# Reading a nanobody interface with a UPF0102 protein

The target is UPF0102 protein SAMN05421820_110175: MALHNELGKRGEGIAREYLEDAGYRILNVNWKYARAEVDVIAEQGGKLIFVEVKTRTSIDYGHPEDFVDRKKEKQLEFASAAYIEMKNHQGEVRFDIIAIVFENKDLYKINHIEDAFWPS

The starting binder is a nanobody of 119 residues: QLQLVESGGGLVQPGGSLRLSCEASGFTISNADTFWYRQAPGKQRELVAFIYDYDGTGYADSVKGRFTISRDNAKNTVYLQMNSLRPEDTAIYYCVTLIYLNRRASFYWGKGTPVTVSS

Folding the sequences together gives this model.
Amino acid sequence: MALHNELGKRGEGIAREYLEDAGYRILNVNWKYARAEVDVIAEQGGKLIFVEVKTRTSIDYGHPEDFVDRKKEKQLEFASAAYIEMKNHQGEVRFDIIAIVFENKDLYKINHIEDAFWPS
Amino acid sequence: QLQLVESGGGLVQPGGSLRLSCEASGFTISNADTFWYRQAPGKQRELVAFIYDYDGTGYADSVKGRFTISRDNAKNTVYLQMNSLRPEDTAIYYCVTLIYLNRRASFYWGKGTPVTVSS
Repeated sequence: MALHNELGKRGEGIAREYLEDAGYRILNVNWKYARAEVDVIAEQGGKLIFVEVKTRTSIDYGHPEDFVDRKKEKQLEFASAAYIEMKNHQGEVRFDIIAIVFENKDLYKINHIEDAFWPS
Repeated sequence: QLQLVESGGGLVQPGGSLRLSCEASGFTISNADTFWYRQAPGKQRELVAFIYDYDGTGYADSVKGRFTISRDNAKNTVYLQMNSLRPEDTAIYYCVTLIYLNRRASFYWGKGTPVTVSS
């Protein structure tokens, strides 16, 4: 119970710092709209980037980036449309995954997958 | 060119039923996610039900068990069957689709159909 929540919170913090260090401007964290939630909304070069943060330990089967299912993609697309409308954003939009794999409590690897999915 | 036309609203007594229709033109509705929103006077719009292009559905807690969303691909139409209607269901009901243009997700809103539940 508490361990999963703690890894998720740490992962979100790591993702935010990674994005800031990489030159992104963080606009919102844990943004909620209706029944959807977006972990991080960031901006870079006039693009809005909607980020899903996935965390796993190194012993978990499957990679975090492999588990953004269709339901979650639809939720992110829905939330992005709402955010764009509320902010009157005119630029491009991108959906990213940041996967954080903990080797142990102190060591982790970051895999940033830009443009991870597009609805066709 | 794109259009969403809602119909089926009206005046109904508590406990009654209505079926709302949302007919799309200019695009294939089965390739889009479709949402029903409602807005009562003086209140914010609220999501009522949705159906994804892969047929996944969902409902607001306030309407679960009473409302059913469905799609008829041959008619390019999404329906909202509303049973056991209550006065608090009174609102303008909007059909909304999520479309992608120019690498952007956008809501496309219908004009709305009014529903009044009153004794």

All structures here are modelled, and every statement about binding is a prediction drawn from those models, not a measurement. Numbering runs sequentially along each chain, without an antibody scheme.

## The site

The site centres on a target helix. At its basic end, Arg70 and Lys74 pair with binder Asp53, and Lys74 also with binder Asp33. Further along, target Phe78, Ala81 and Ala82 offer a nonpolar face to binder Phe107. Other CDR3 residues reach target Glu77, Trp118, Pro119 and the loop from His89 to Gly91.

Each mutant is made from, and compared with, the best design so far, called the template.

## G56E

With G56E, computed binding goes up. Gly56, in the binder's CDR2, has no lasting contact, whereas glutamate forms a salt bridge with target Lys71. An extra acid plausibly suits this lysine-rich region. The mutant becomes the template.

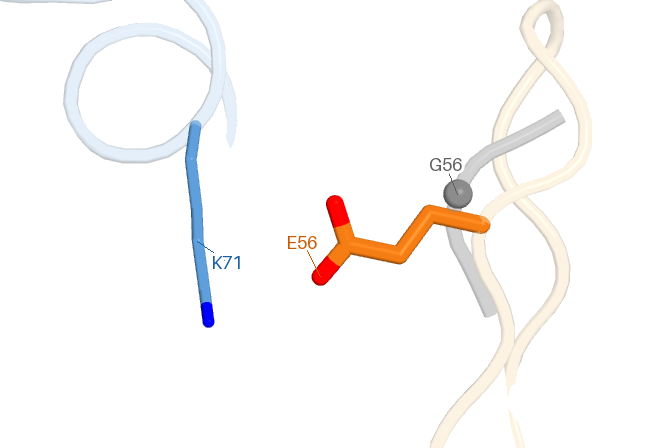
G56E beside target Lys71, with the old side chain gray, the new one orange and target residues blue. Here and below, any dashes link polar atoms that lie close in one sampled model; the text goes by what most predictions agree on, which may be fewer bonds.

## D33R

D33R lowers predicted affinity. In CDR1, Asp33 pairs with target Lys74 but sits near the like charge of Glu77. Arginine pairs with Glu77 instead and hydrogen bonds to the target's Ser120 backbone. Despite some new packing, binder Tyr37 loses its contacts and Glu56 its salt bridge, so reversing the charge appears to cost more than it returns.

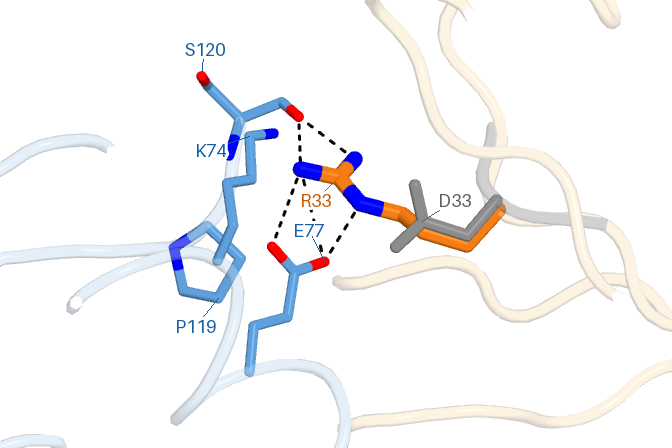
D33R with target Lys74, Glu77 and Ser120, the old binder overlaid on the new pose.

## Y54H/R103N

The Y54H/R103N mutant is far less likely to bind, by the model. Template Tyr54 rests against target Arg70 and Lys74, while Arg103 in CDR3 lies against target Glu92 and Trp118 and pairs with Asp115. Asparagine lacks that reach and charge, but the mutant cannot be placed reliably, and either edit could be responsible.

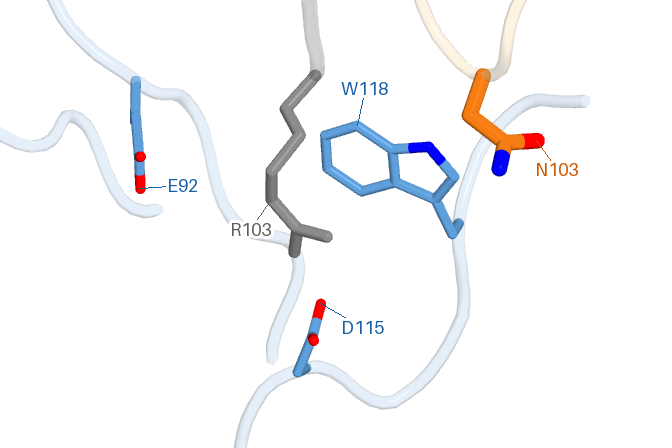
R103N overlaid on the template pose, near target Glu92, Asp115 and Trp118.

## D53Y/L98Y/S106V

D53Y/L98Y/S106V underperforms in silico. Binder Tyr53 still touches target Lys74 but cannot make aspartate's salt bridges. In CDR3, Tyr98 meets target Ala81 more fully than leucine does, and Val106 loses serine's faint contact with it. The binder shifts, and its Asp33 also parts from Lys74. Lost charge pairing is a reasonable explanation, though no edit is isolated.

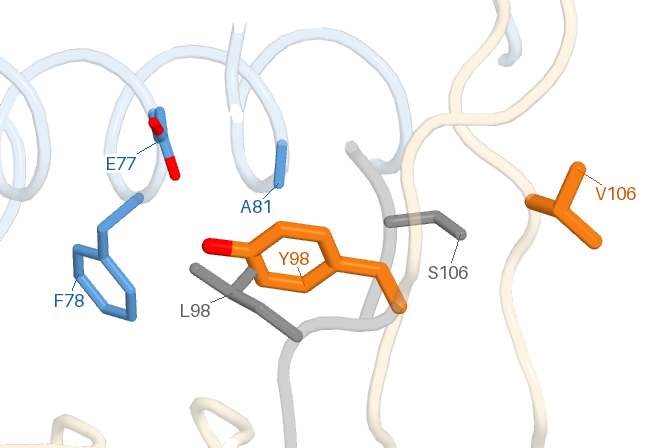
L98Y and S106V facing target Glu77, Phe78 and Ala81.

## Y100F/R103I

Computed binding goes down sharply for Y100F/R103I. Phenylalanine lacks the hydroxyl with which binder Tyr100 can hydrogen bond to target Glu77, and isoleucine cannot replace the salt bridge from binder Arg103 to target Asp115. These polar losses may matter, but there is no dependable model of the complex to confirm it.

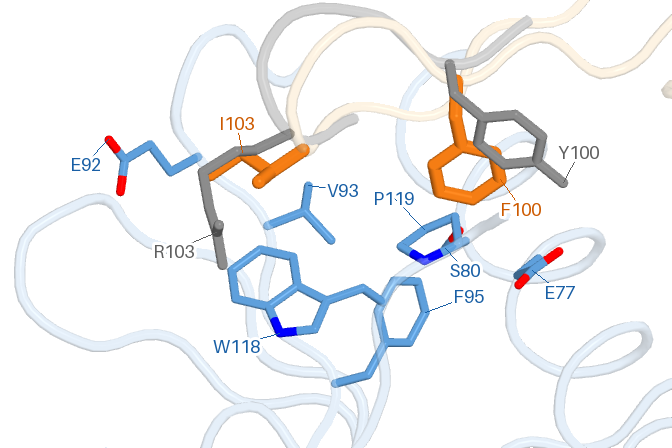
Y100F and R103I among target Glu77, Phe95, Trp118 and Pro119.

## Y54D/Y100M/A105P

Predicted affinity is higher with Y54D/Y100M/A105P. Where binder Ala105 touches only target Ala81, proline fits against Ser80, Ala81, Ile84 and Phe95. Binder Met100 stays against target Glu77 without the hydrogen bond and exchanges Pro119 for Trp118. Binder Asp54 gives up tyrosine's packing and only grazes target Arg70.

Proline's broader contact, perhaps with a stiffer CDR3, is an attractive explanation, but the credit belongs to the set. All three edits enter the template.

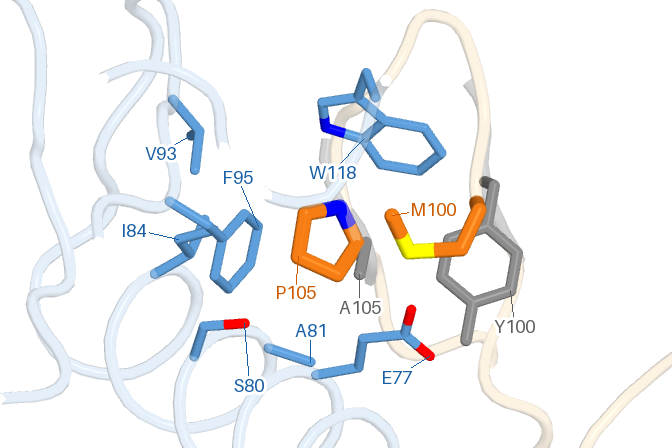
A105P and Y100M with target Glu77, Ser80, Ala81, Ile84, Phe95 and Trp118.

## D53Q/D54E/R103I

D53Q/D54E/R103I underperforms by a wide margin in silico, and its placement is uncertain. The edits remove the charges that link binder Asp53 to target Arg70 and Lys74, and binder Arg103 to target Asp115. Those losses probably outweigh the lengthening of binder Asp54, which has little contact to lose.

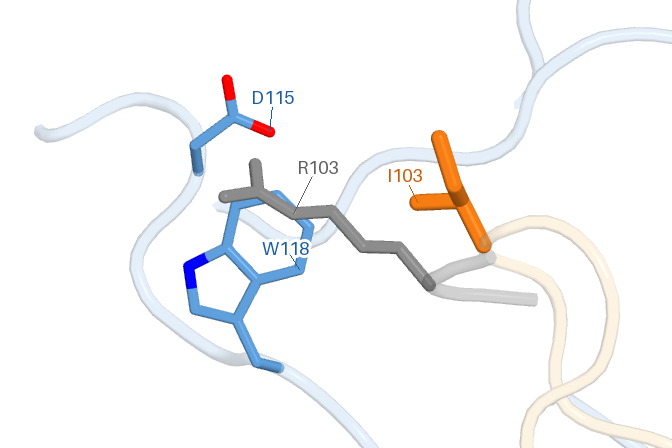
R103I near target Asp115 and Trp118.

## P105L

P105L alone makes predicted affinity much lower. Binder Pro105 nestles between the target helix and Phe95, and with leucine the model finds no convincing arrangement. Since both residues are nonpolar, hydrophobicity is evidently not enough. Leucine may be too bulky, or the loop may need proline's restricted backbone.

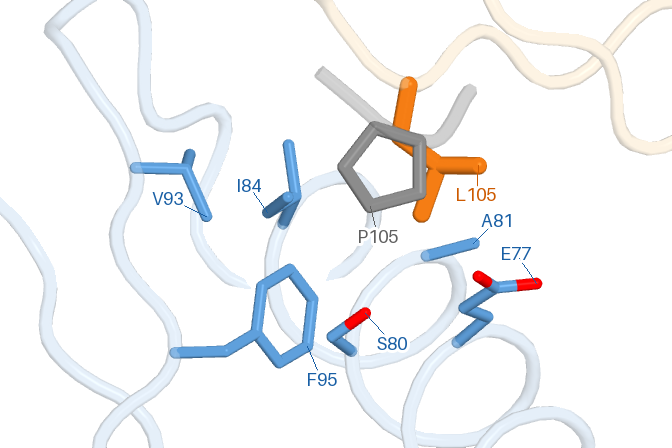
P105L overlaid on the template pose, among target Ser80, Ala81, Ile84 and Phe95.

## D54E/F107D

By the model, D54E/F107D is much less likely to bind. Binder Asp54 is peripheral, but Phe107 covers target Phe78, Ala81 and Ala82. Aspartate there would remove a ring and press a charge against a nonpolar surface. That is the likelier cause, although no reliable complex emerges to show it.

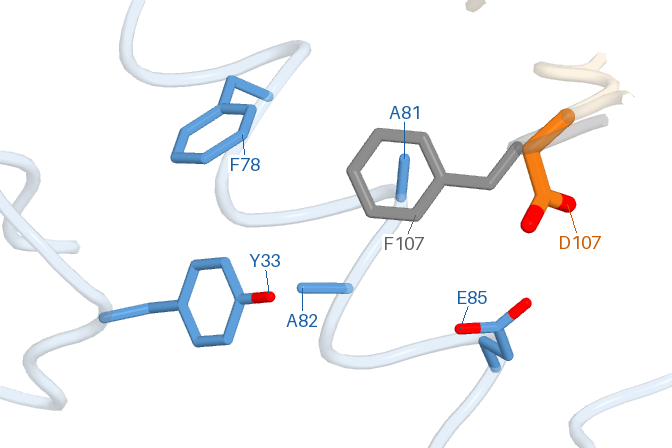
F107D superposed on the template pose, facing target Phe78, Ala81 and Ala82.

## F50Y/D54G/R104Q

With F50Y/D54G/R104Q, computed binding goes down. The two CDR2 edits remove only glancing contacts with target Arg35 and Arg70. In CDR3, Arg104 hydrogen bonds to the target backbone at His89 and Gly91; glutamine keeps the Gly91 bond and settles against Ile84 and Val93. A looser hold on that loop may contribute, as may binder Lys64 approaching the like charge of target Arg35.

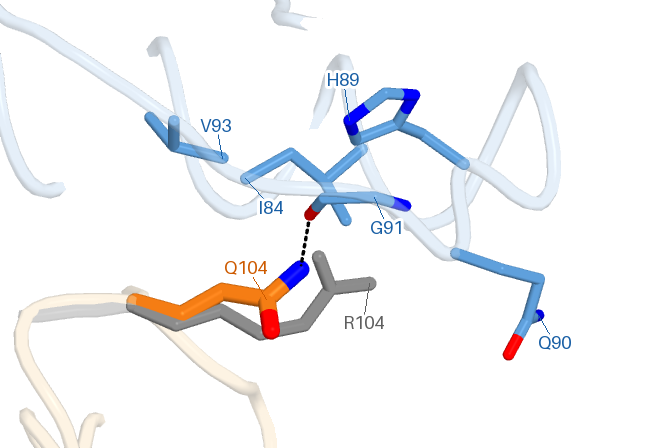
R104Q with target Ile84, His89, Gln90, Gly91 and Val93.

## R103Y/P105G

Predicted affinity is far lower for R103Y/P105G. Binder Tyr103 keeps contact with target Trp118 and adds Phe95, but forfeits the Asp115 salt bridge. Binder Gly105 retains just a trace of proline's packing, at target Ala81, and probably loosens the loop. Elsewhere, binder Tyr37, Glu56 and Met100 also lose interactions.

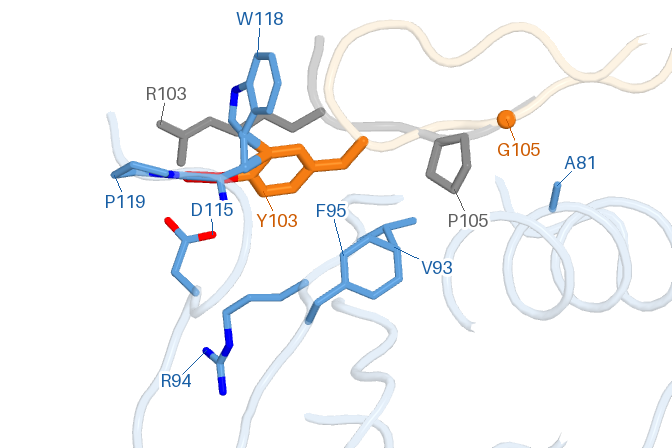
R103Y and P105G near target Ala81, Phe95, Asp115 and Trp118.

## E56A/R103Y/P105L

E56A/R103Y/P105L strongly underperforms in silico and yields no trustworthy pose. Binder positions 56 and 103 lose the charges that pair with target Lys71 and Asp115. Because P105L already causes a large predicted loss alone, the result says little about either salt bridge.

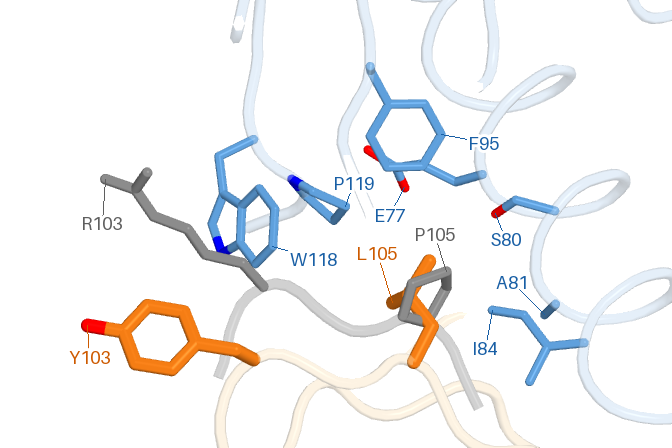
P105L and R103Y with target Ser80, Ala81, Ile84, Phe95 and Trp118.

## F35G/F107E

Computed binding drops steeply with F35G/F107E. In the template, Phe35 of CDR1 and Phe107 of CDR3 both lean on target Phe78. Deleting one ring and replacing the other with an acid would be expected to dismantle this aromatic cluster, and the model cannot settle on a bound position.

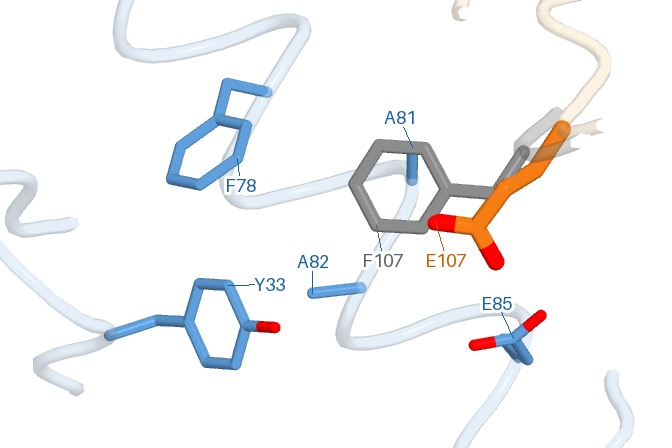
F107E overlaid on the template pose, beside target Phe78, Ala82 and Glu85.

## R104I/F107L

R104I/F107L leaves the nanobody far less likely to bind, by the model. Binder Leu107 touches the same target residues as phenylalanine, while Ile104 exchanges arginine's hydrogen bonds to the target backbone for contact with Ile84. Framework Tyr37 and Trp109 lose their hydrogen bonds to target Tyr33 and Glu85. Keeping the helix covered seems insufficient, though the two edits cannot be separated.

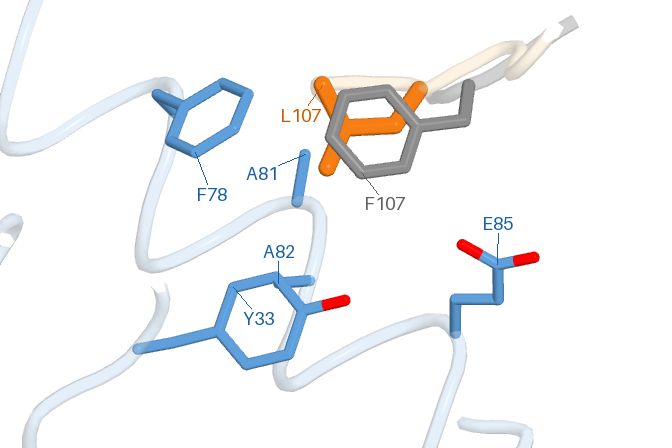
F107L facing target Tyr33, Phe78, Ala81, Ala82 and Glu85.

## L98W

For L98W, predicted affinity is much lower. Binder Leu98 sits against target Glu77, in the middle of the helical site. The tryptophan mutant has no credible docking, so crowding is an inference: an indole probably needs more room than the helix leaves.

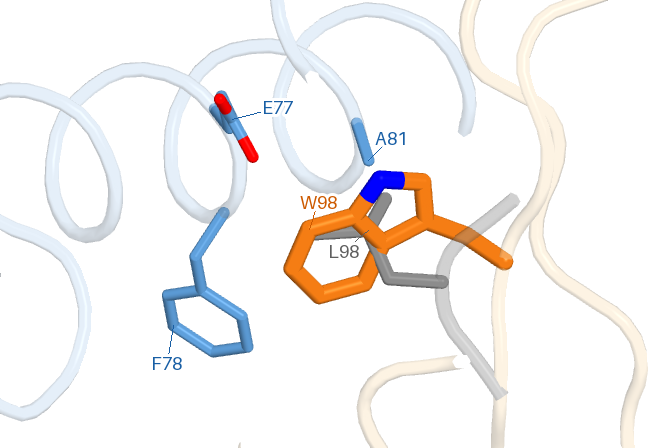
L98W beside target Glu77, Phe78 and Ala81.

## Y52Q/M100Y

Y52Q/M100Y outperforms the template in silico. In CDR2, Gln52 touches target Lys74 as tyrosine does. The restored binder Tyr100 regains its hydrogen bond to target Glu77 and contacts Pro119 in place of Trp118. Binder Leu98 adds target Ala81, and binder Arg104 adds Val93 and bonds to the backbone of Gln90 while releasing His89.

The salt bridges of binder Glu56 and Arg103 disappear, so neither seems indispensable. The Glu77 hydrogen bond may help, but neither edit is tested alone. Both are carried forward.

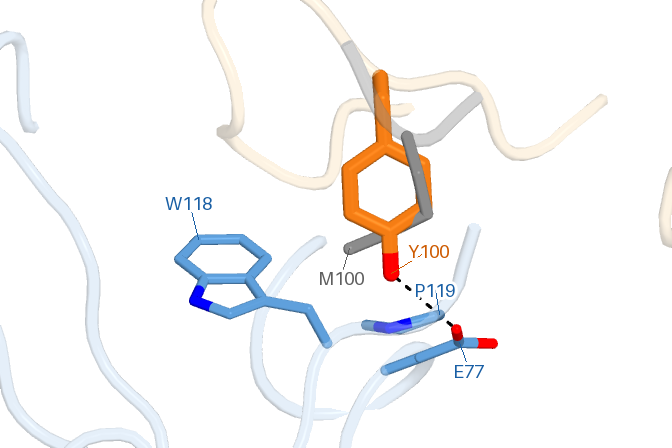
M100Y with target Glu77, Trp118 and Pro119.

## D33I/F50Y/P105R

D33I/F50Y/P105R sends computed binding far down, leaving the pose unresolved. Binder Phe50 has no stable contact to lose. Isoleucine, however, cannot pair with target Lys74 as binder Asp33 does, and arginine brings a long, charged chain where proline fits against target Ser80, Ala81 and Ile84. Either change could explain the loss.

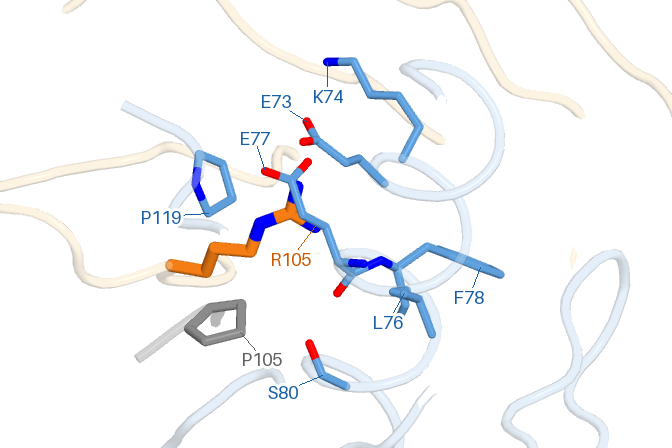
P105R superposed on the template pose, near target Lys74, Glu77, Phe78 and Ser80.

## R103W/S106V/F107H

The model rates R103W/S106V/F107H much less likely to bind. Template Arg103 lies against target Trp118, Ser106 skims target Ala81, and Phe107 covers the nonpolar helix face. Histidine is smaller and more polar than phenylalanine and may cover that face poorly, but without a secure pose the cause stays open.

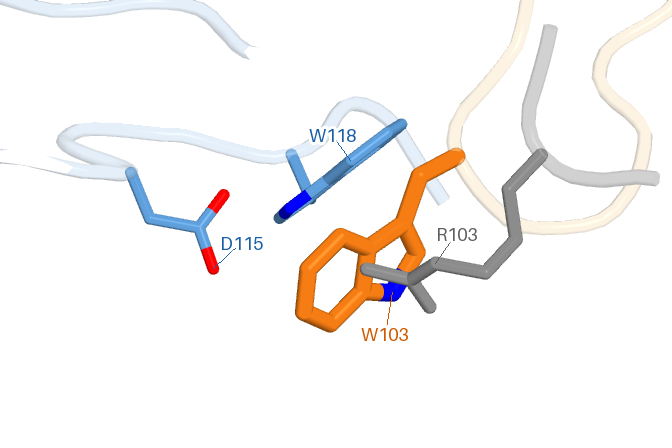
R103W overlaid on the template pose, near target Asp115 and Trp118.

## What this target wants from a binder

The best design in the series carries Y52Q/Y54D/G56E/A105P relative to the start: QLQLVESGGGLVQPGGSLRLSCEASGFTISNADTFWYRQAPGKQRELVAFIQDDDETGYADSVKGRFTISRDNAKNTVYLQMNSLRPEDTAIYYCVTLIYLNRRPSFYWGKGTPVTVSS

Its predicted affinity is far higher than that of the start, and its interface is modelled with moderate confidence.

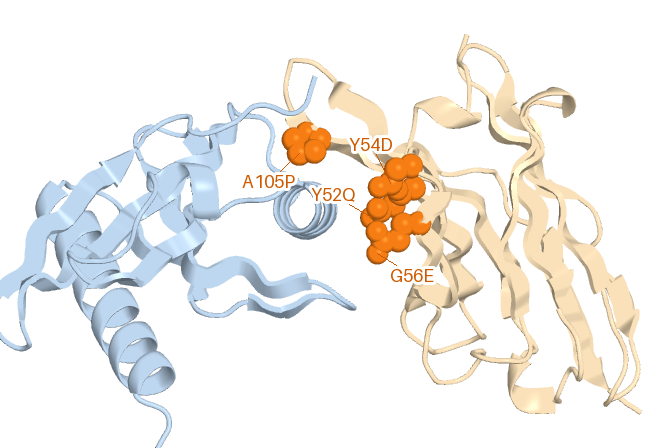
The whole final complex, with the target pale blue, the binder pale orange and side chains that differ from the start as orange spheres.

The predictions favor a closely fitted nonpolar centre. Binder Phe35 and Phe107 set aromatic rings against target Phe78, a medium-sized Leu98 lies beside target Glu77 and Ala81, and a compact Pro105 meets target Ser80, Ala81 and Ile84.

Around that centre, they favor acids at binder positions 33 and 53, facing target Lys74 and Arg70. Binder Glu56 helps when introduced, although its salt bridge does not persist. In CDR3, Tyr100 bonds to target Glu77, though methionine is tolerated, while Arg103 and Arg104 reach target Trp118 and the Gln90 loop. The framework contributes too: Tyr37 bonds to target Tyr33, Leu47 touches target Ala34 and Phe78, and Arg45 and Trp109 engage target Glu85.

Single edits argue most directly against arginine at binder position 33, tryptophan at 98 and leucine at 105. Every mutant that replaces binder Asp53, Arg103, Arg104 or Phe107 also has lower predicted affinity, so the predictions favor keeping them, with the caution that each is changed only alongside other edits.